Interviewer: The target is a putative cytoplasmic protein from Enterobacterales: MYTAYDRYRNPLDTGCRVMQNGSHLVGTIAAIHAENLPQDEVRHARCVELKGVNGYFAPEELMRLGRS

The starting nanobody, numbered sequentially along its chain, is: QVQLVESGGGVVQTGDSLMLSCTVSGHTSNISLMGWFRQTPRKQREFVAAIIVSKGSAIYGNSVKGRFTVSRDNAKNMVYLRMNSLKPEDTAVYFCAVLKRVLDPYGRKKIYDYWGQGTQVTVSS

A model of the two together, with the target as the first chain:
């Protein structure tokens, strides 16, 4: 089992509203693809998918804005 | 390198309003985000509200949207948080924060966080 954490150690899961730090990109987490990762690698891996947004994001580059 | 000093905290009643201020001084170039986080004992710092500097627009955490307003005064290097309709759940230490985005010589993005010392807000029921 894994837990993904944002830059400030807030837990992330599907449905969380997040912002990419240092930009204006805001999105809602559609999925976290970390089931085959060691827990200590999750925060650095580009494993977070945002609804309707191409590409993958590392948990550590995100800031949780809250749950919808 | 950046100094942040919060003020305006205190004890208020449910339903009251309160305004927090933050003076931002020192090396203030490359700021990408200025705003507010809050923290209660045994919890991580929760995002509250911030100004996205490149756009001049505000962004809010879900728990405060519609009740809180973040603003800035560029001429005085001040950022403010107006808190309306306060609830006991808003009780926390409020931290002013600045994020800087800096590119290294290879074009890699680095994000630096700067924090004030915090100001207590207590909302009595």
């Amino acid at each position: 089992m894994y837990t993904a954490y944002d830059r400030y150690r807030n837990p992330l899961d599907t449905g969380c509203r997040v912002m990419q730090n240092g930009s204006h990109l805001v999105g809602t987490i559609a999925a976290i693809h970390a089931e085959n990762l060691p827990q200590d690698e999750v925060r650095h891996a580009r494993c977070v998918e945002l609804k309707g947004v191409n590409g993958y994001f590392a948990p550590e580059e995100l800031m949780r804005l809250g749950r919808s | 390198q950046v100094q942040l000093v919060e003020s305006g905290g205190g004890v208020v009643q449910t339903g009251d309003s309160l305004m927090l201020s933050c003076t931002v001084s020192g090396h203030t170039s490359n700021i990408s985000l200025m705003g507010w986080f809050r923290q209660t004992p045994r919890k991580q710092r929760e995002f509250v509200a911030a100004i996205i500097v490149s756009k001049g627009s505000a962004i809010y955490g879900n728990s405060v949207k519609g009740r809180f307003t973040v603003s800035r005064d560029n001429a005085k290097n001040m950022v403010y948080l107006r808190m309306n309709s306060l609830k006991p759940e808003d009780t926390a230490v409020y931290f002013c924060a600045v994020l800087k985005r800096v590119l290294d010589p290879y074009g890699r993005k680095k994000i630096y966080d700067y924090w004030g010392q915090g100001t207590q807000v207590t909302v009595s029921s």

Designer: All structures and binding effects here come from computation rather than measurement.

Interviewer: Is predicted binding preserved, improved or reduced following the binder substitutions S32H+I111S?

Designer: Greatly reduced. In CDR1, S32 only grazes the target's G22, while histidine rests against it and hydrogen-bonds to neighboring N21. But in CDR3, I111 packs against the target's R7 and N21 and makes a backbone hydrogen bond to R7, and serine hardly reaches either. That loss may outweigh the gain, though neither substitution is tested alone.

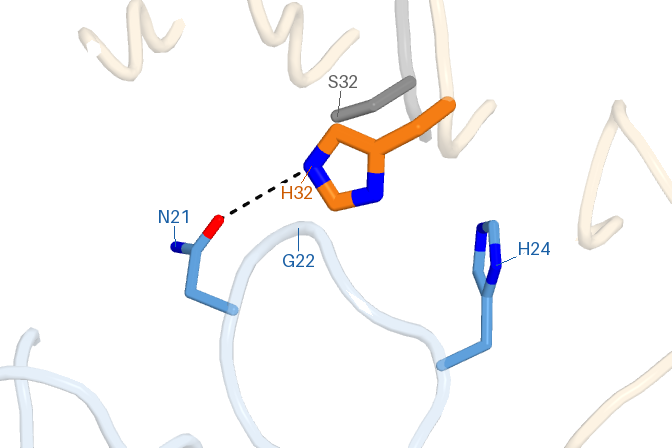
S32H near the target's N21, G22 and H24, with the old side chain gray, the new one orange and target residues blue. Each close-up shows one of several predicted models, with close polar atoms joined by dashes; the text follows the consensus of the predictions, so the two can differ.

Interviewer: Is K109T predicted to bind better than, worse than or the same as the starting design?

Designer: Better, so it is carried forward. K109, in CDR3, has no steady target contact, and threonine merely brushes the target's G22. So faint a contact hardly explains the gain.

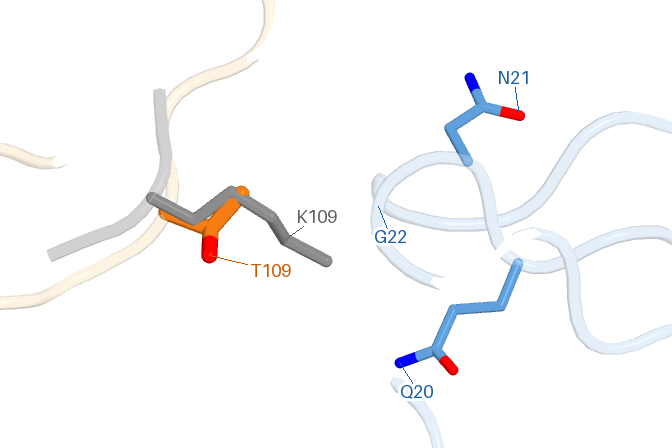
K109T beside the target's Q20, N21 and G22.

Interviewer: How would binding shift if that design took on A58P+T109P+I111L?

Designer: It is predicted to weaken, so we keep the K109T design. Position 58, in CDR2, stays off the target, P109 gives up the light touch on the target's G22, and L111 keeps isoleucine's contacts. Little changes at the interface, though proline might constrain CDR3 awkwardly.

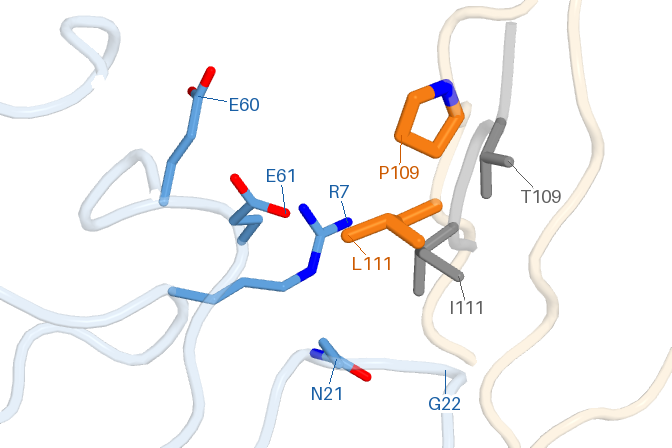
I111L and T109P with the target's R7, N21, G22, E60 and E61.

Interviewer: Does the next step, I52E+R101S+I111N, loosen the binder's hold?

Designer: Yes, the modelled hold is far weaker, and no reliable pose emerges. Beforehand, I52 in CDR2 lies against the target's H24, R101 in CDR3 hydrogen-bonds to the backbone of the target's G22, and I111 covers the target's R7 and N21. Trading two hydrophobic side chains for polar ones and shortening the arginine plausibly removes too much packing.

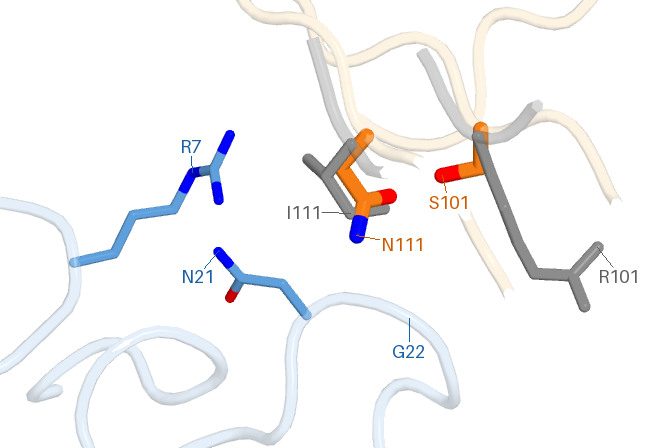
I111N and R101S, laid onto the earlier design's pose, near the target's R7, N21 and G22.

Interviewer: Would you classify I52N+D113G as affinity-enhancing, affinity-reducing or neutral?

Designer: Strongly affinity-reducing in the prediction, with the binder's placement uncertain. D113, in CDR3, forms a salt bridge with the target's R7 and both hydrogen-bonds to and packs against its Y8. Glycine has no side chain for those jobs. Asparagine also puts a polar group where I52 meets the target's H24, so either change could be responsible.

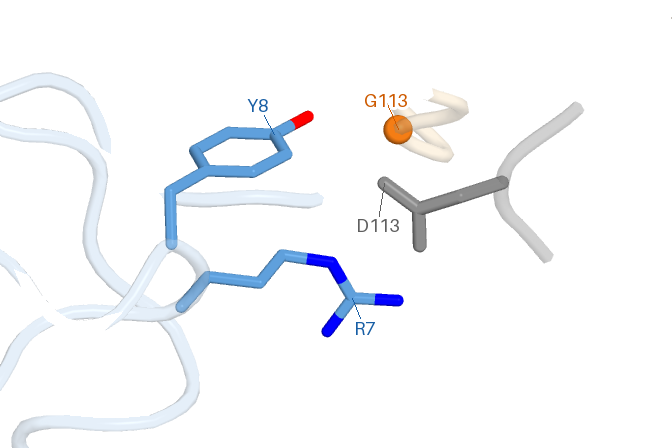
D113G beside the target's R7 and Y8.

Interviewer: Does A58P+L99Q+Y112E preserve, improve or reduce predicted binding?

Designer: It improves it, and all three join K109T in the best design so far. In CDR3, L99 simply leans on the target's N21, whereas glutamine's amide hydrogen-bonds to both N21 and Y8. The binder's L33 also gains packing against the target's M63. P58 remains out of contact, and E112, like the tyrosine, only skims the target's R7. Matching an amide to polar partners is the likeliest benefit, but that is an inference.

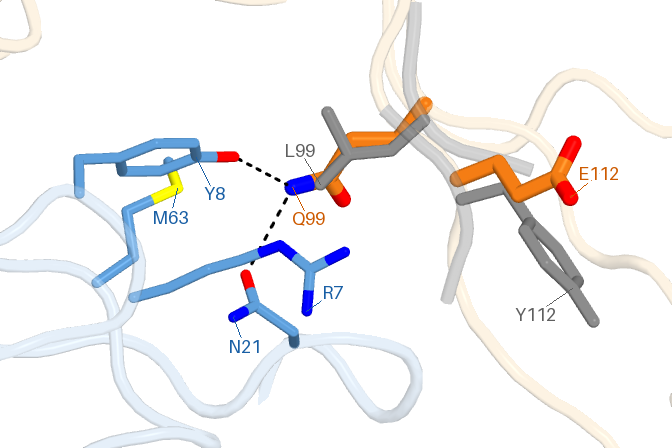
L99Q and Y112E with the target's R7, Y8, N21 and M63.

Interviewer: Is S32G+R101K better than, worse than or the same as the best design so far?

Designer: About the same in predicted binding, and it is not adopted. Serine and glycine at 32 both just graze the target's H24. Lysine keeps the positive charge at 101 but loses the hydrogen bond to the backbone of the target's G22, which suggests that bond is dispensable.

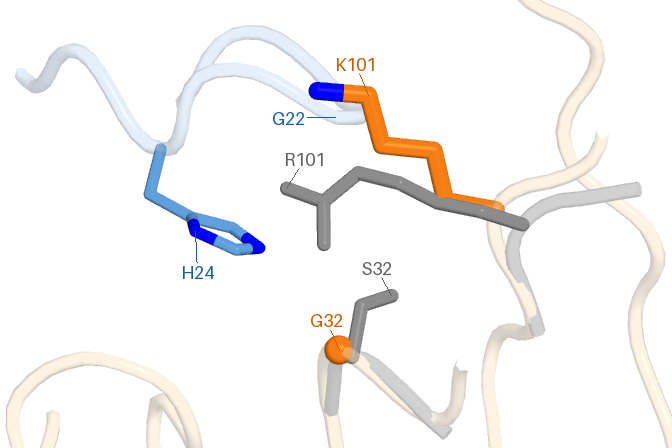
R101K and S32G near the target's G22 and H24.

Interviewer: What shift in binding would L33D+R101D+D113E bring?

Designer: A large predicted weakening, without a trustworthy pose. L33, in CDR1, sits against the target's M19 and M63, greasy neighbors that would poorly accommodate a carboxylate. R101D reverses the charge beside the target's G22. E113 stays acidic, but its extra length may misalign it with the target's R7 and Y8. These effects cannot be separated.

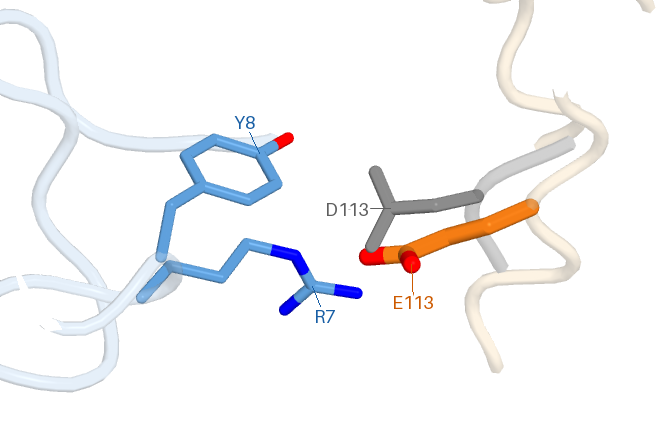
D113E, laid onto the earlier design's pose, beside the target's R7 and Y8.

Interviewer: Does L33M+I59Y+D113T reduce the hold on the target?

Designer: Yes, the predicted hold drops sharply, and the binder finds no convincing position. Methionine keeps 33 hydrophobic, but tyrosine adds bulk where I59, in CDR2, meets the target's L65. Threonine cannot replace the salt bridge from D113 to the target's R7, making it a natural suspect.

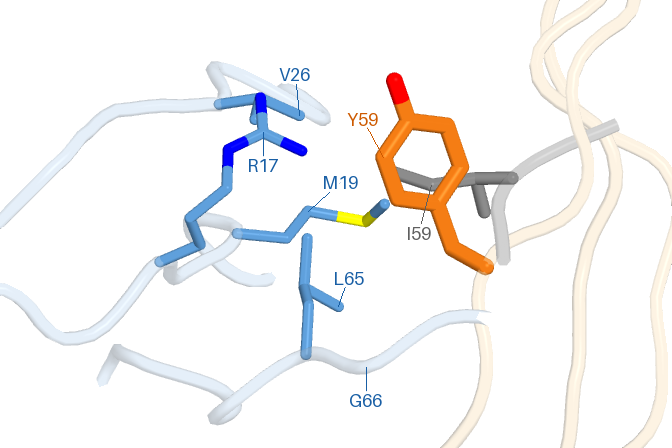
I59Y among the target's R17, M19, V26, L65 and G66.

Interviewer: Is L33Y+Q99I affinity-enhancing, affinity-reducing or neutral?

Designer: It is computed to be strongly affinity-reducing. Tyrosine keeps leucine's contacts with the target's M19 and M63 and adds hydrogen bonds to its backbone at Q20, G22 and S23. However, I99 only packs against the target's N21, forfeiting glutamine's hydrogen bonds, and the binder's R101 and I111 lose contacts with the target's G22. The ring may crowd CDR3. New contacts evidently need not make a better design.

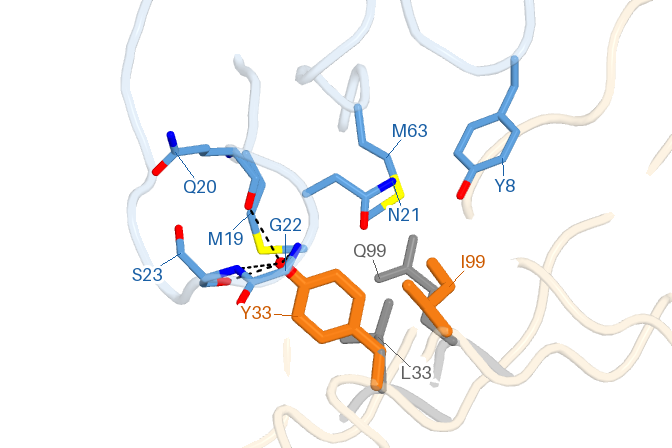
L33Y and Q99I with the target's Y8, M19, Q20, N21, G22, S23 and M63.

Interviewer: Following V53I+P58A+R101K, is binding preserved, improved or reduced?

Designer: Roughly preserved in the model, so the best design so far stands. CDR2 positions 53 and 58 stay clear of the target, and this time K101 keeps the hydrogen bond to the target's G22. The binder's L33 loses its methionine contacts and I111 its touch on that glycine, at no apparent net cost. Undoing P58 so easily suggests it contributed little earlier.

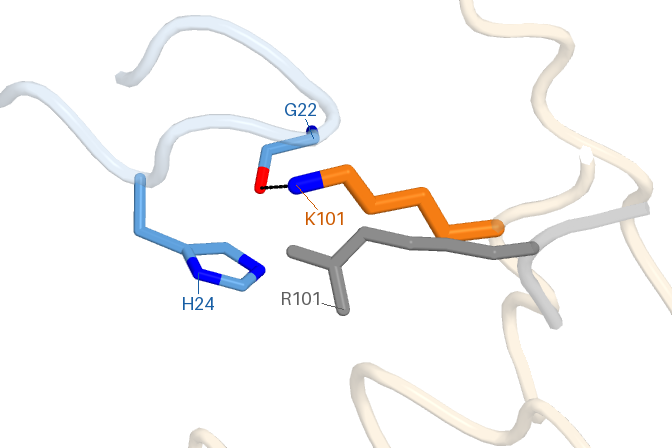
R101K near the target's G22 and H24.

Interviewer: Does L33Q+Q99S+I111R come out better, worse or the same?

Designer: Much worse for predicted binding, with no dependable pose. Glutamine at 33 brings a polar group to the target's M19 and M63. Serine at 99 is probably too short to bridge the target's Y8 and N21, and arginine at 111 would put a positive charge against the target's R7. Any of these could hurt.

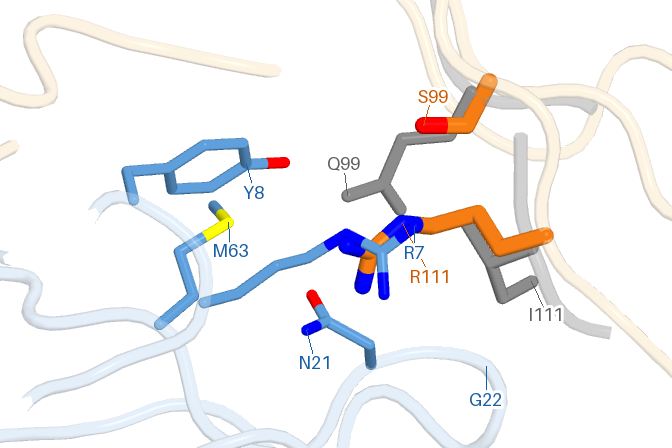
I111R and Q99S, laid onto the earlier design's pose, with the target's R7, Y8, N21, G22 and M63.

Interviewer: How would binding shift with I52L+S54P in CDR2?

Designer: It is predicted to strengthen, and both are carried forward. I52 packs against the target's H24, while leucine also reaches its M19, which the binder's L33 now leaves. Proline gives up serine's faint touch on H24, and the binder's S32 gains a backbone hydrogen bond to that histidine. Leucine's shape may fit better, or proline may steady the loop.

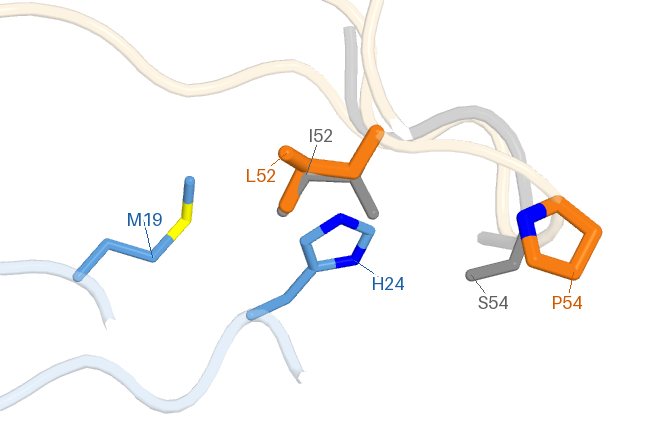
I52L and S54P beside the target's M19 and H24.

Interviewer: Does S32L+L52F+D113N weaken the hold?

Designer: Yes, the expected hold is far weaker, and the pose becomes unreliable. Larger residues at 32 and 52 could crowd the target's H24, which both contact beforehand. Asparagine resembles D113 in shape but lacks the charge to pair with the target's R7. Every replacement of D113 has accompanied a lost pose, though always alongside other substitutions.

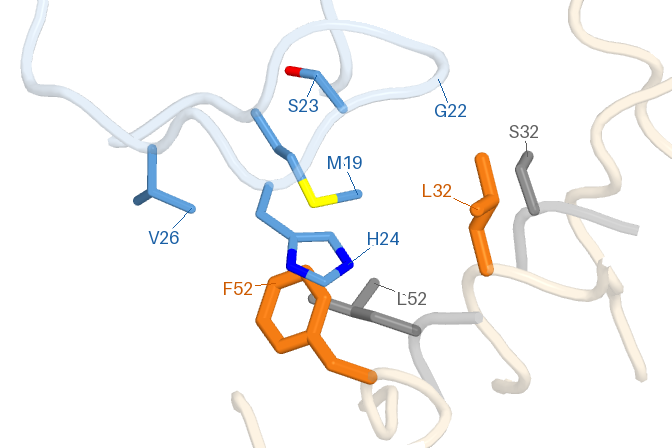
L52F and S32L near the target's M19, G22, S23, H24 and V26.

Interviewer: Would you call I59L affinity-enhancing, affinity-reducing or neutral?

Designer: About neutral by prediction, so I59 stays. Leucine still packs against the target's L65 and adds its M19, which the binder's L52 relinquishes. Meanwhile, the binder's F37 replaces L33 against the target's M63. The hydrophobic contacts seem to be redistributed rather than increased.

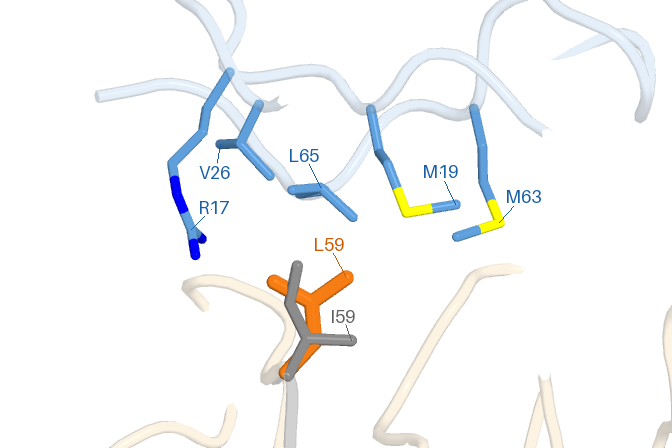
I59L among the target's R17, M19, V26, M63 and L65.

Interviewer: Is binding preserved, improved or reduced by L52S?

Designer: Reduced, in the prediction. Leucine packs against the target's M19 and H24, while serine scarcely reaches the histidine. The binder's L33 picks up both contacts without making up the loss. This lone substitution supports a need for hydrophobic bulk at 52.

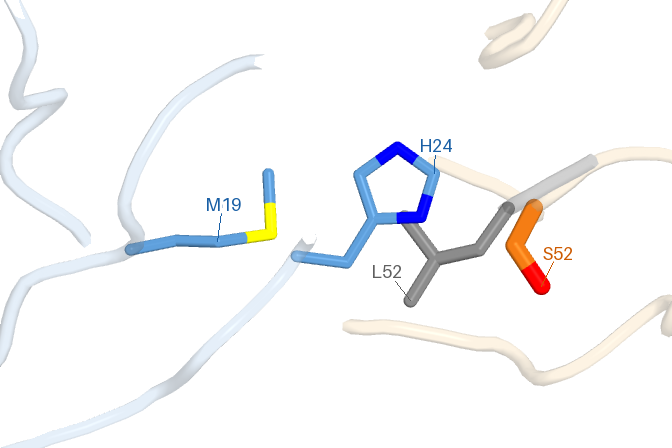
L52S beside the target's M19 and H24.

Interviewer: Which design is best overall?

Designer: The one carrying I52L+S54P+A58P+L99Q+K109T+Y112E. It has a confidently modelled interface and is predicted to bind far better than the start: QVQLVESGGGVVQTGDSLMLSCTVSGHTSNISLMGWFRQTPRKQREFVAAILVPKGSPIYGNSVKGRFTVSRDNAKNMVYLRMNSLKPEDTAVYFCAVQKRVLDPYGRTKIEDYWGQGTQVTVSS

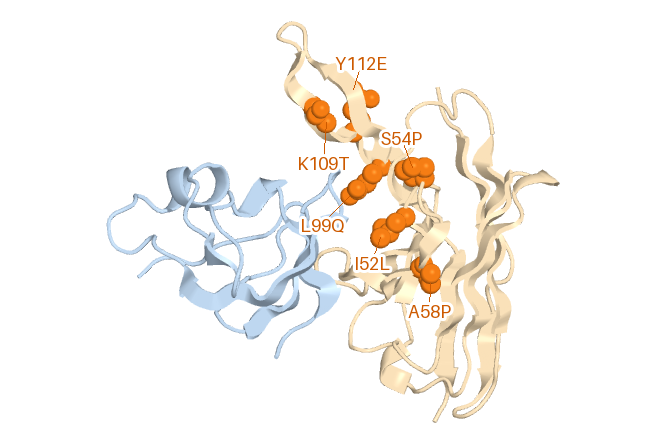
The final complex, with the target pale blue, the binder pale orange and side chains that differ from the start as orange spheres.

Interviewer: What does this target want from a binder?

Designer: In CDR3, the predictions favor aspartate at 113 against the target's R7 and Y8, glutamine at 99 bridging its Y8 and N21, and isoleucine at 111 against its R7 and N21. Either arginine or lysine seems acceptable at 101, and threonine is preferred to lysine at 109. Around the target's M19, H24, M63 and L65, they favor medium-sized aliphatic residues: leucine at binder positions 33 and 52, and isoleucine or leucine at 59.

The framework also carries the interface, although no step varies it. The binder's F37 and W115 pack against the target's Y8, Q44 against its R9, and F47 against its M63 and L65. The binder's R45, Y60 and N62 hydrogen-bond to the target's N10, R17 and the backbone near L65.

The predictions argue against shrinking 52 to serine. More tentatively, since these changes come in combinations, they disfavor replacing D113 or Q99, putting polar or charged residues at 33, 52 or 111, and adding aromatic rings at 33, 52 or 59.